The target was the YgiT-type zinc finger protein.

Target sequence: MENQRDFCTECRRETNYTLKKIKINRTIREKEYAFEITAAFCNECGGEMGIPGLMDYNMKEIDEQYRHSNILQRLECYYG

Starting nanobody, numbered sequentially along the chain: QVQLQESGGGLVQAGGSLRLSCAASGSIFSAGILGWYRQAPGKQRELVAAIFISGSTDYANSVKGRFTISRDNAANTVYLQMNSLKPEDTAVYYCNVLYISVYYDDYDYWGQGTQVTVSS

Here is the predicted structure of the unmutated complex.
């Protein structure tokens, strides 16, 4: 079984963590976006943890969601 | 932080081709969404082409089938191959890098532009 453990800077030791989906809001070039990303939270203190590879994963998720939002906006203008 | 320099613009006859290049300095190029925009006199800046981190591309309808965006992450360079050029393509072309940060400010970097002039 994969063990979700890593160093927690708040606890200053290795802890278990939980991955959760969270939303971040951005205004990009005067348009509103909501992106869903994955964050890691320490099971002991509840603090957000930096996990190797998670930043790169989230950048790819945002890339896809931003592109998808732009396609929908173009379709709305075309039909609408 | 990130600096963008366009090159490859110039004067070309209708039906001709040009290849624009945009070289970037800085460490975040491969994590950005890359775009080419253009602005003709008296008009708003418009999207021409974008290439996403995934490698997916989007094009303005007016250039589909004629223009191709590509990227070389090892060279920190994005390209725009422009074929079958029309006088309506005359504009200043701008390179753009958009980096959407999870926890910090987003970064939206622009080049200085390169003139493309298409004569009839």
């Amino acid at each position: 079984m994969e063990n979700q453990r890593d160093f927690c800077t708040e606890c200053r030791r290795e802890t278990n963590y939980t991955l959760k989906k969270i939303k971040i809001n951005r205004t990009i070039r005067e348009k509103e976006y909501a992106f869903e990303i994955t964050a890691a939270f320490c099971n002991e203190c509840g603090g957000e943890m930096g996990i190797p590879g998670l930043m790169d994963y989230n950048m790819k998720e945002i890339d896809e969601q931003y592109r998808h939002s732009n396609i929908l906006q173009r379709l709305e203008c075309y039909y609408g | 932080q990130v600096q963008l320099q366009e090159s490859g613009g110039g004067l070309v006859q209708a039906g001709g081709s040009l290849r624009l290049s945009c070289a970037a300095s800085g460490s975040i190029f491969s994590a950005g969404i890359l775009g080419w925009y253009r602005q003709a006199p008296g008009k708003q800046r418009e999207l021409v082409a974008a290439i996403f981190i995934s490698g997916s591309t989007d094009y303005a309808n007016s250039v589909k089938g004629r223009f191709t965006i590509s990227r070389d992450n090892a060279a920190n360079t994005v390209y725009l191959q422009m074929n079958s050029l029309k006088p309506e393509d005359t504009a200043v072309y701008y390179c753009n890098v958009l980096y959407i940060s999870v926890y910090y400010d987003d970064y939206d970097y622009w080049g200085q532009g390169t003139q493309v002039t298409v004569s009839s």

All structures and binding outcomes described here were predicted by computation, and none was measured in an experiment.

With the starting design as the baseline, F52Y left predicted affinity about level. Phe52, in the binder's CDR2, had rested against Asp63, Tyr66 and Arg67 on a target helix. Tyrosine kept the contacts with Asp63 and Arg67 but not with Tyr66. Its added hydroxyl brought no evident benefit, and the starting design remained the current lead.

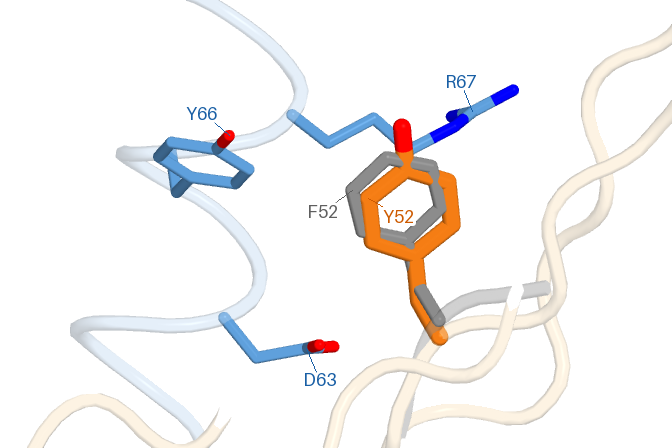
F52Y beside target Asp63, Tyr66 and Arg67, with the old side chain in gray, the new one in orange and target residues in blue. Only one of the repeated predictions is pictured each time, with dashes for its possible hydrogen bonds; the text counts only contacts that most of the models share.

The next step introduced S56E, and modelled affinity improved. Both the serine and the glutamate at this CDR2 position lay against the target's Arg67. No new salt bridge appeared, so the contacts alone did not explain the gain, although a longer, negatively charged side chain would plausibly suit an arginine neighbor. This variant became the current lead.

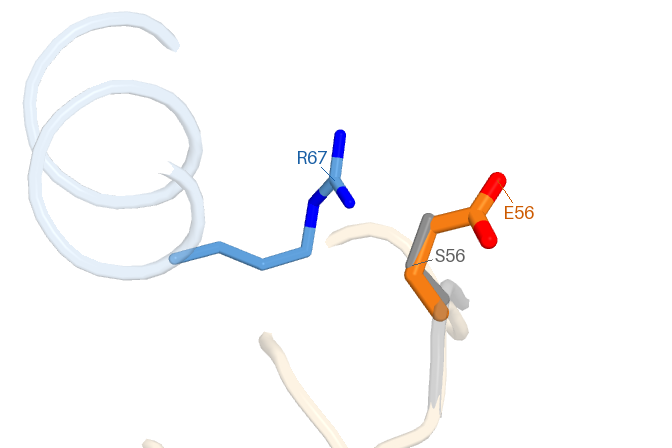
S56E with target Arg67.

With S101P in place, the binder was expected to bind about as well as the current lead. Proline preserved this CDR3 position's backbone hydrogen bond to Arg26, on a target strand. Around it, the binder's Tyr99 gained contact with target Met59, and its Val102 traded target Ile37 for Asn58. Binder Ile53 left Met59, and binder Asp106 lost its salt bridge to Arg26. These shifts apparently balanced, and the substitution was set aside.

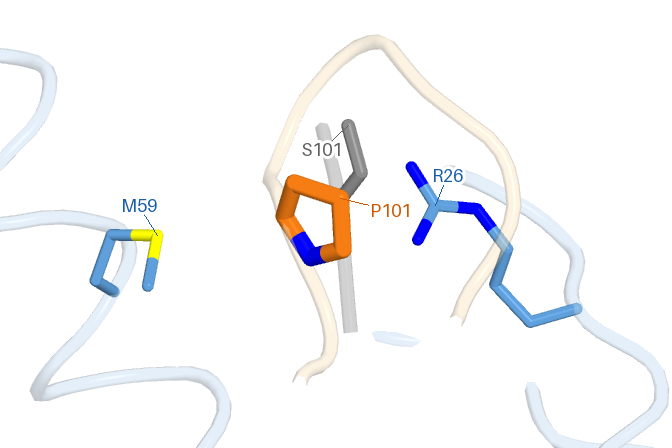
S101P with target Arg26 and Met59.

The binder carrying I53N was a far weaker predicted hit than the current lead. Ile53, in CDR2, had packed against the target's Met59 and Asp63, while its backbone formed a hydrogen bond to Asp63. Asparagine retained only that bond. Contacts shifted elsewhere too, with binder Phe52 leaving target Tyr66. A polar amide was probably a poor replacement for a hydrocarbon side chain on this helix surface, and isoleucine stayed.

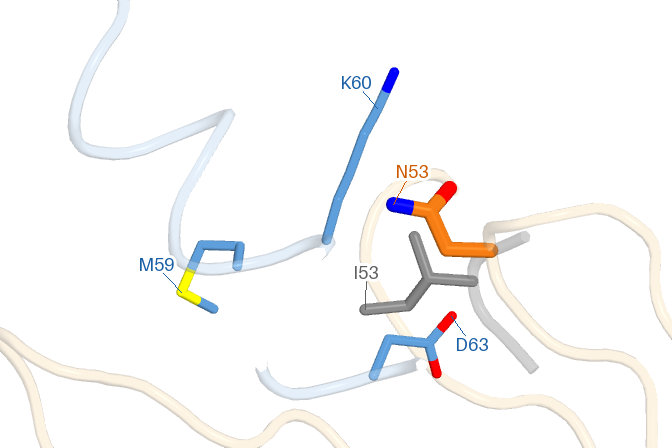
I53N with target Met59, Lys60 and Asp63.

When the binder was modified by S54D, its computed affinity fell. Ser54, also in CDR2, had made a backbone hydrogen bond to the target's Asp63. Aspartate kept it and added a salt bridge to target Arg67, but also placed a negative charge close to Asp63. That repulsion, along with looser packing by the binder's Phe52 and Ile53, may have outweighed the new ion pair. Serine was retained.

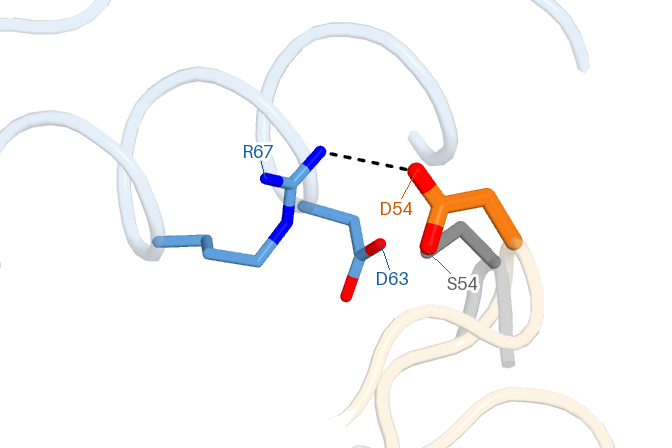
S54D with target Asp63 and Arg67.

Relative to the current lead, I100F/D106N lowered predicted affinity. In CDR3, Ile100 had occupied a hydrophobic patch formed by the target's strand residues Ile28 and Phe35 and helix residues Ile62 and Tyr66. Phenylalanine touched the same patch except for Phe35. Binder Asn106 lay against target Arg26 and Ile28, without aspartate's salt bridge to Arg26. The ring may have fitted poorly, but the cost could not be assigned to either substitution, and neither was kept.

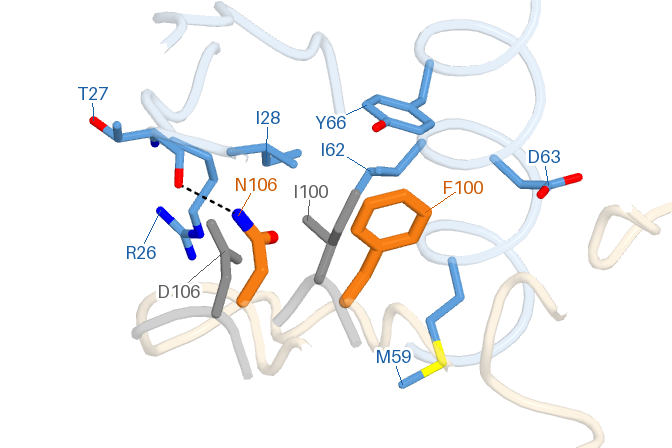
I100F/D106N with target Arg26, Ile28, Ile62 and Tyr66.

Y103W/Y104I came next, and modelled affinity worsened sharply. The binder's Tyr103, in CDR3, had both packed against and hydrogen-bonded to Glu48 in a target loop. Tryptophan, lacking the hydroxyl, lay against target Met55 instead. Binder Tyr104 had only grazed target Arg26, and isoleucine found no lasting partner. Losing Glu48 was a plausible cause, though the paired change did not isolate it. Both tyrosines stayed.

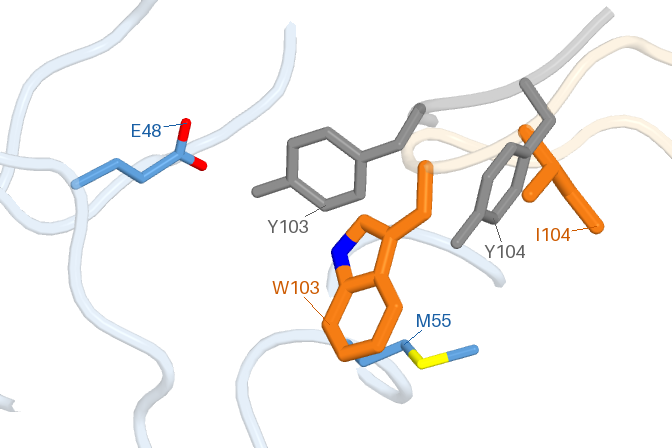
Y103W/Y104I with target Glu48 and Met55.

With I33V, the binder was expected to bind far less well. Ile33, in CDR1, had packed against the target's Tyr66, and the valine variant could not be placed on the target with confidence. Valine is shorter by just one carbon, which suggested that isoleucine's full reach mattered, either for meeting Tyr66 or for supporting the neighboring binder loops. The current lead was unchanged.

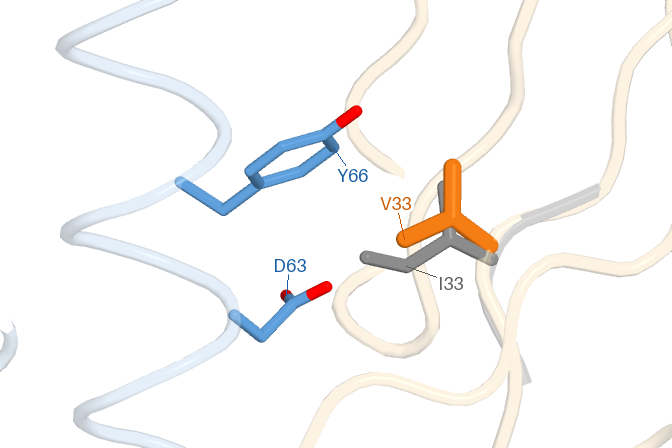
I33V, laid onto the earlier design's pose, with target Asp63 and Tyr66.

The S54H variant was a much weaker predicted hit than the current lead. Histidine preserved serine's backbone hydrogen bond to the target's Asp63, added a further hydrogen bond to it and reached target Lys60. Elsewhere, binder Val102 left target Ile37 and binder Tyr103 met target Met55. These contacts did not account for so large a drop. Taken with the aspartate result, it suggested a preference for a small, neutral residue here, and serine remained.

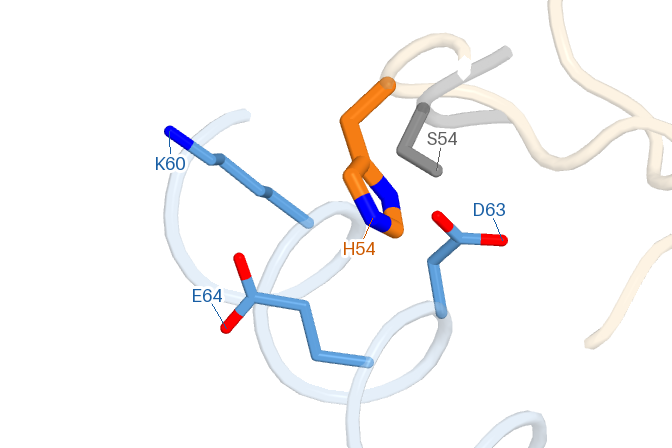
S54H with target Lys60, Asp63 and Glu64.

On modification by S101P/D106P, the binder's computed affinity rose. In CDR3, Pro101 lost serine's backbone hydrogen bond to target Arg26 and only brushed the target. Pro106 gave up aspartate's salt bridge to Arg26 and packed against both that residue and target Ile28. The binder's Val102 moved from target Ile37 toward Met55 and Asn58, and its Tyr99 met Met59, while its Phe52 and Ile53 lost some packing.

Since S101P alone had been neutral, the gain pointed to Pro106 or to the two prolines together. Proline restricts the backbone and offers a nonpolar ring, so the pair may have held the loop in a shape suited to the target. This variant, which also carried S56E, became the current lead.

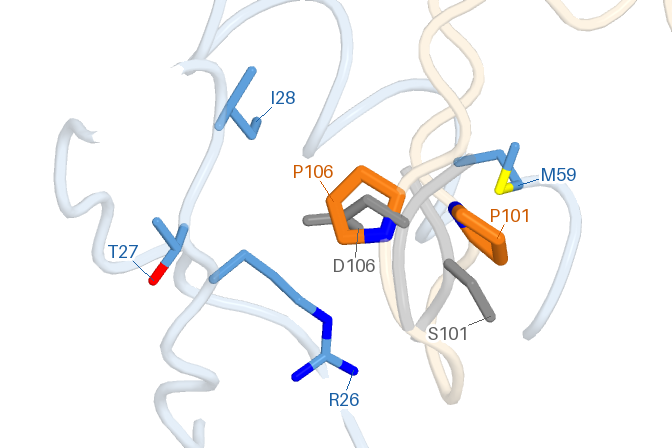
S101P/D106P with target Arg26, Thr27, Ile28 and Met59.

Against this new baseline, L98R/I100F greatly reduced predicted affinity. The binder's Leu98, in CDR3, had shared target Ile28 and Tyr66 with its Ile100, and with both replaced no reliable binding arrangement emerged. Arginine would have brought a charge into the hydrophobic patch, close to the target's own Arg29, while phenylalanine added bulk. Either could have been responsible, and both were discarded.

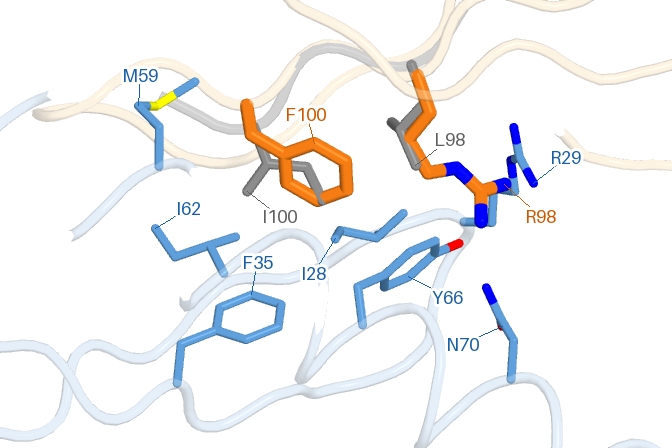
L98R/I100F, laid onto the earlier design's pose, with target Ile28, Arg29, Phe35, Ile62 and Tyr66.

F52Y was then tried on the proline-containing design, and modelled affinity was maintained. Both rings lay against the target's Asp63 and Arg67. The binder's Asp58 gained a salt bridge to Arg67, without a clear overall benefit. The two aromatic residues again appeared interchangeable, and phenylalanine stayed.

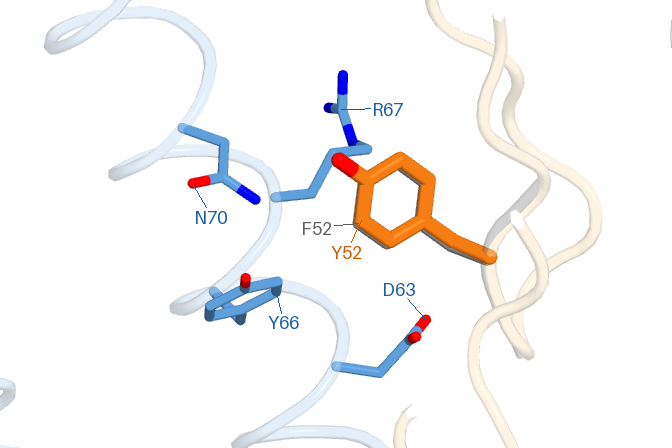
F52Y with target Asp63, Tyr66, Arg67 and Asn70.

With D58W in place, the binder was expected to bind less well. Its Asp58, in CDR2, had formed a salt bridge to the target's helical Arg74. Tryptophan lay against target Leu75 and Glu76 instead, and the binder's framework residue Trp110 lost contact with target Arg29. The new packing apparently did not repay the lost charge pairing, so aspartate was retained.

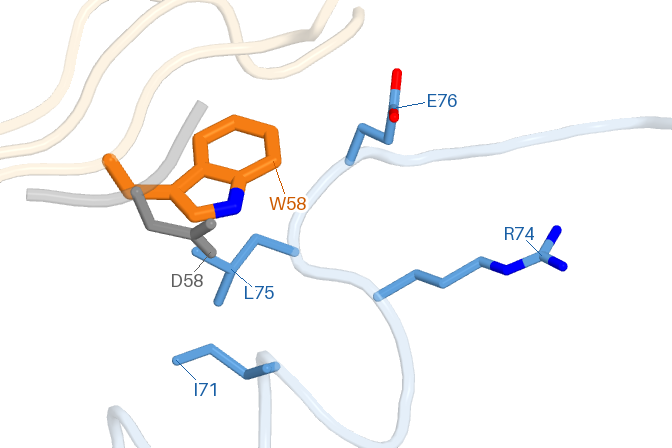
D58W with target Ile71, Arg74, Leu75 and Glu76.

The binder with F52G was a weaker predicted hit than the current lead. Without the ring, position 52 made only glancing contact with the target's Asp63 and Arg67. Its CDR2 neighbors were affected too: Ser54 lost its backbone hydrogen bond to Asp63, Asp58 lost its salt bridge to target Arg74, and Glu56 came close to the like charge of target Glu64. An aromatic ring, whether phenylalanine or tyrosine, thus seemed to help seat the whole loop. Glycine was not adopted.

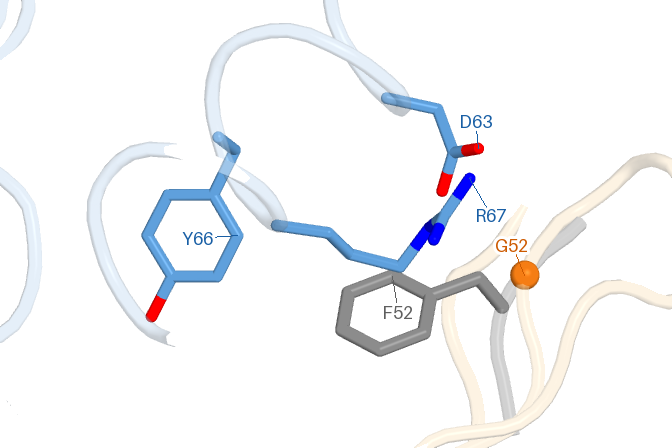
F52G with target Asp63, Tyr66 and Arg67.

When L98E/P101S was introduced, computed affinity fell steeply. Binder Leu98 had packed against target Ile28 and Tyr66, whereas Pro101 had only skimmed Arg26, Met59 and Ile62. The variant yielded no dependable model of the complex. Serine had served at position 101 before, though never alongside Pro106, so the likelier cause was a charge replacing leucine in the hydrophobic patch. That reading agreed with the arginine variant but remained unproven, and the current lead stood.

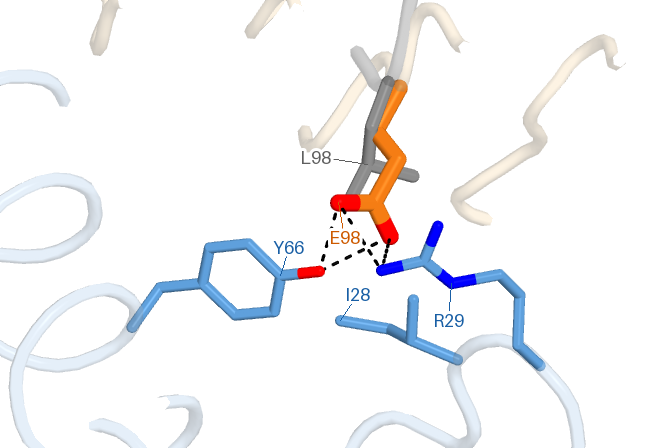
L98E with target Ile28, Arg29 and Tyr66.

Compared with the current lead, V102L/Y104F lowered predicted affinity. Both CDR3 positions kept their backbone hydrogen bonds to the target's Arg26. Leucine also preserved valine's contacts with target Met55, Asn58, Met59 and Ile62 and added Ile37, while binder Phe52 regained target Tyr66. The contacts did not explain the decline. Valine's preference for an extended backbone or tyrosine's hydroxyl may have mattered, and both original residues were kept.

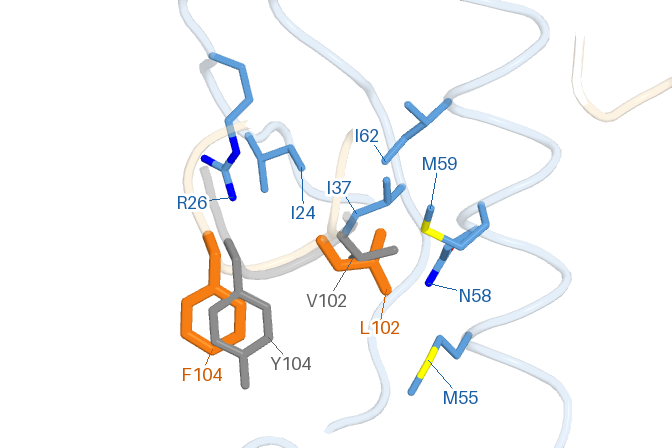
V102L/Y104F with target Ile24, Arg26, Ile37, Met55, Asn58, Met59 and Ile62.

The following step introduced I100L, and modelled affinity was essentially unchanged. Leucine stayed against the target's Ile28, Ile62 and Tyr66 but no longer met Phe35. Binder Phe52 gained target Tyr66, while binder Tyr99 lost target Met59. The patch seemed to accept either aliphatic isomer, so loss of the Phe35 contact was unlikely to explain the earlier I100F/D106N result by itself. Isoleucine remained.

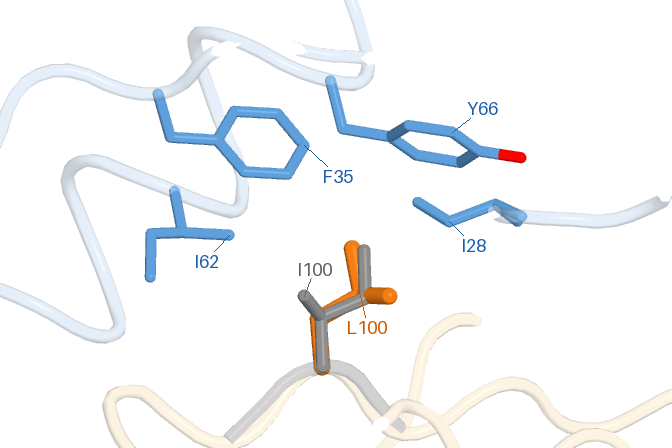
I100L with target Ile28, Phe35, Ile62 and Tyr66.

With P101D, the binder was expected to bind more weakly. Where proline had made only light contact, aspartate restored a backbone hydrogen bond to the target's Arg26. However, the adjacent binder residue Val102 came away from target Asn58, Met59 and Ile62. Since both serine and proline had served at position 101, the charge may have been unwelcome beside this largely nonpolar surface. Proline was retained.

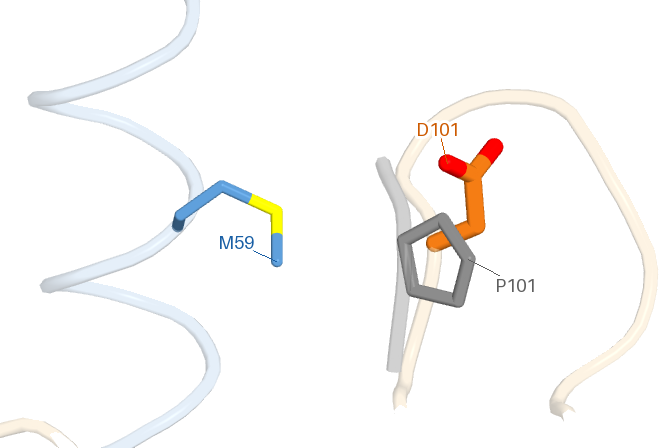
P101D with target Met59.

The D108G variant was a far weaker predicted hit than the current lead. Asp108, late in the binder's CDR3, had packed against and formed a salt bridge with Arg29 in a target loop. With glycine there, the binder could not be positioned with confidence. Removing the charge partner while loosening the backbone probably cost the loop an anchor, and aspartate stayed.

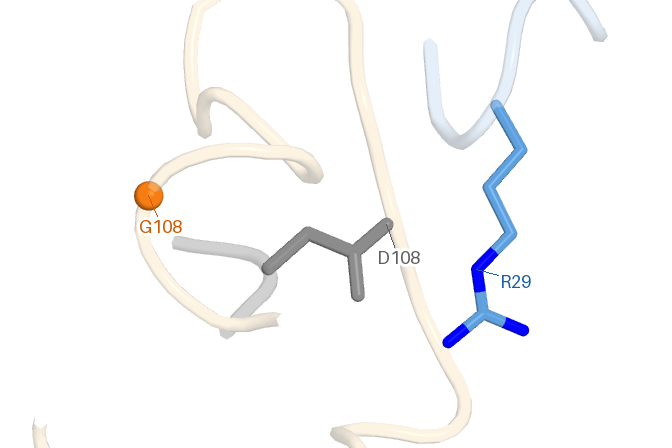
D108G, laid onto the earlier design's pose, with target Arg29.

The best design overall carried S56E/S101P/D106P. Its predicted binding was far better than that of the starting nanobody, and its interface was modelled with moderate confidence.

Final sequence: QVQLQESGGGLVQAGGSLRLSCAASGSIFSAGILGWYRQAPGKQRELVAAIFISGETDYANSVKGRFTISRDNAANTVYLQMNSLKPEDTAVYYCNVLYIPVYYDPYDYWGQGTQVTVSS

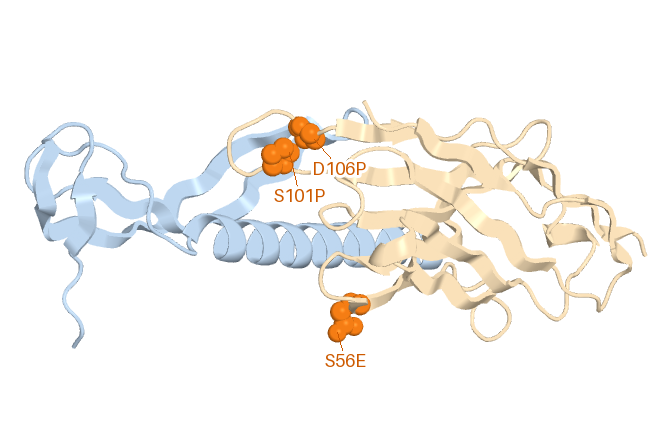
The final complex, with the target in pale blue, the binder in pale orange and the side chains that differ from the start as orange spheres.

For this target, the predictions favored aliphatic side chains on the hydrophobic patch around its Ile28, Phe35, Ile62 and Tyr66. The binder supplied these through Ile33, Leu98 and isoleucine or leucine at position 100. Further along CDR3, the best arrangement had prolines at 101 and 106, Val102 against the target's Met55, Asn58, Met59 and Ile62, and Tyr103 bonded to its Glu48. The backbones of binder Val102 and Tyr104 held target Arg26.

The models also favored acidic partners for several target arginines: binder Glu56 beside Arg67, Asp58 with Arg74 and Asp108 with Arg29. Arg29 was further held by the binder's Tyr37, Asn96 and Trp110, which were never varied. Around the target's Asp63, the preferred CDR2 had an aromatic ring at 52, hydrophobic isoleucine at 53 and small, neutral serine at 54.

The predictions disfavored shortening the binder's Ile33, stripping the side chain from 52 or 108, making 53 polar, enlarging or charging 54, replacing Asp58 with tryptophan and placing aspartate at 101. Variants with a charge at 98, phenylalanine at 100 or a replacement for Tyr104 also fared worse, though always in the company of a second substitution. An extra salt bridge or hydrogen bond was no guarantee of better predicted binding, which seemed to depend more on how well each loop as a whole sat against the target.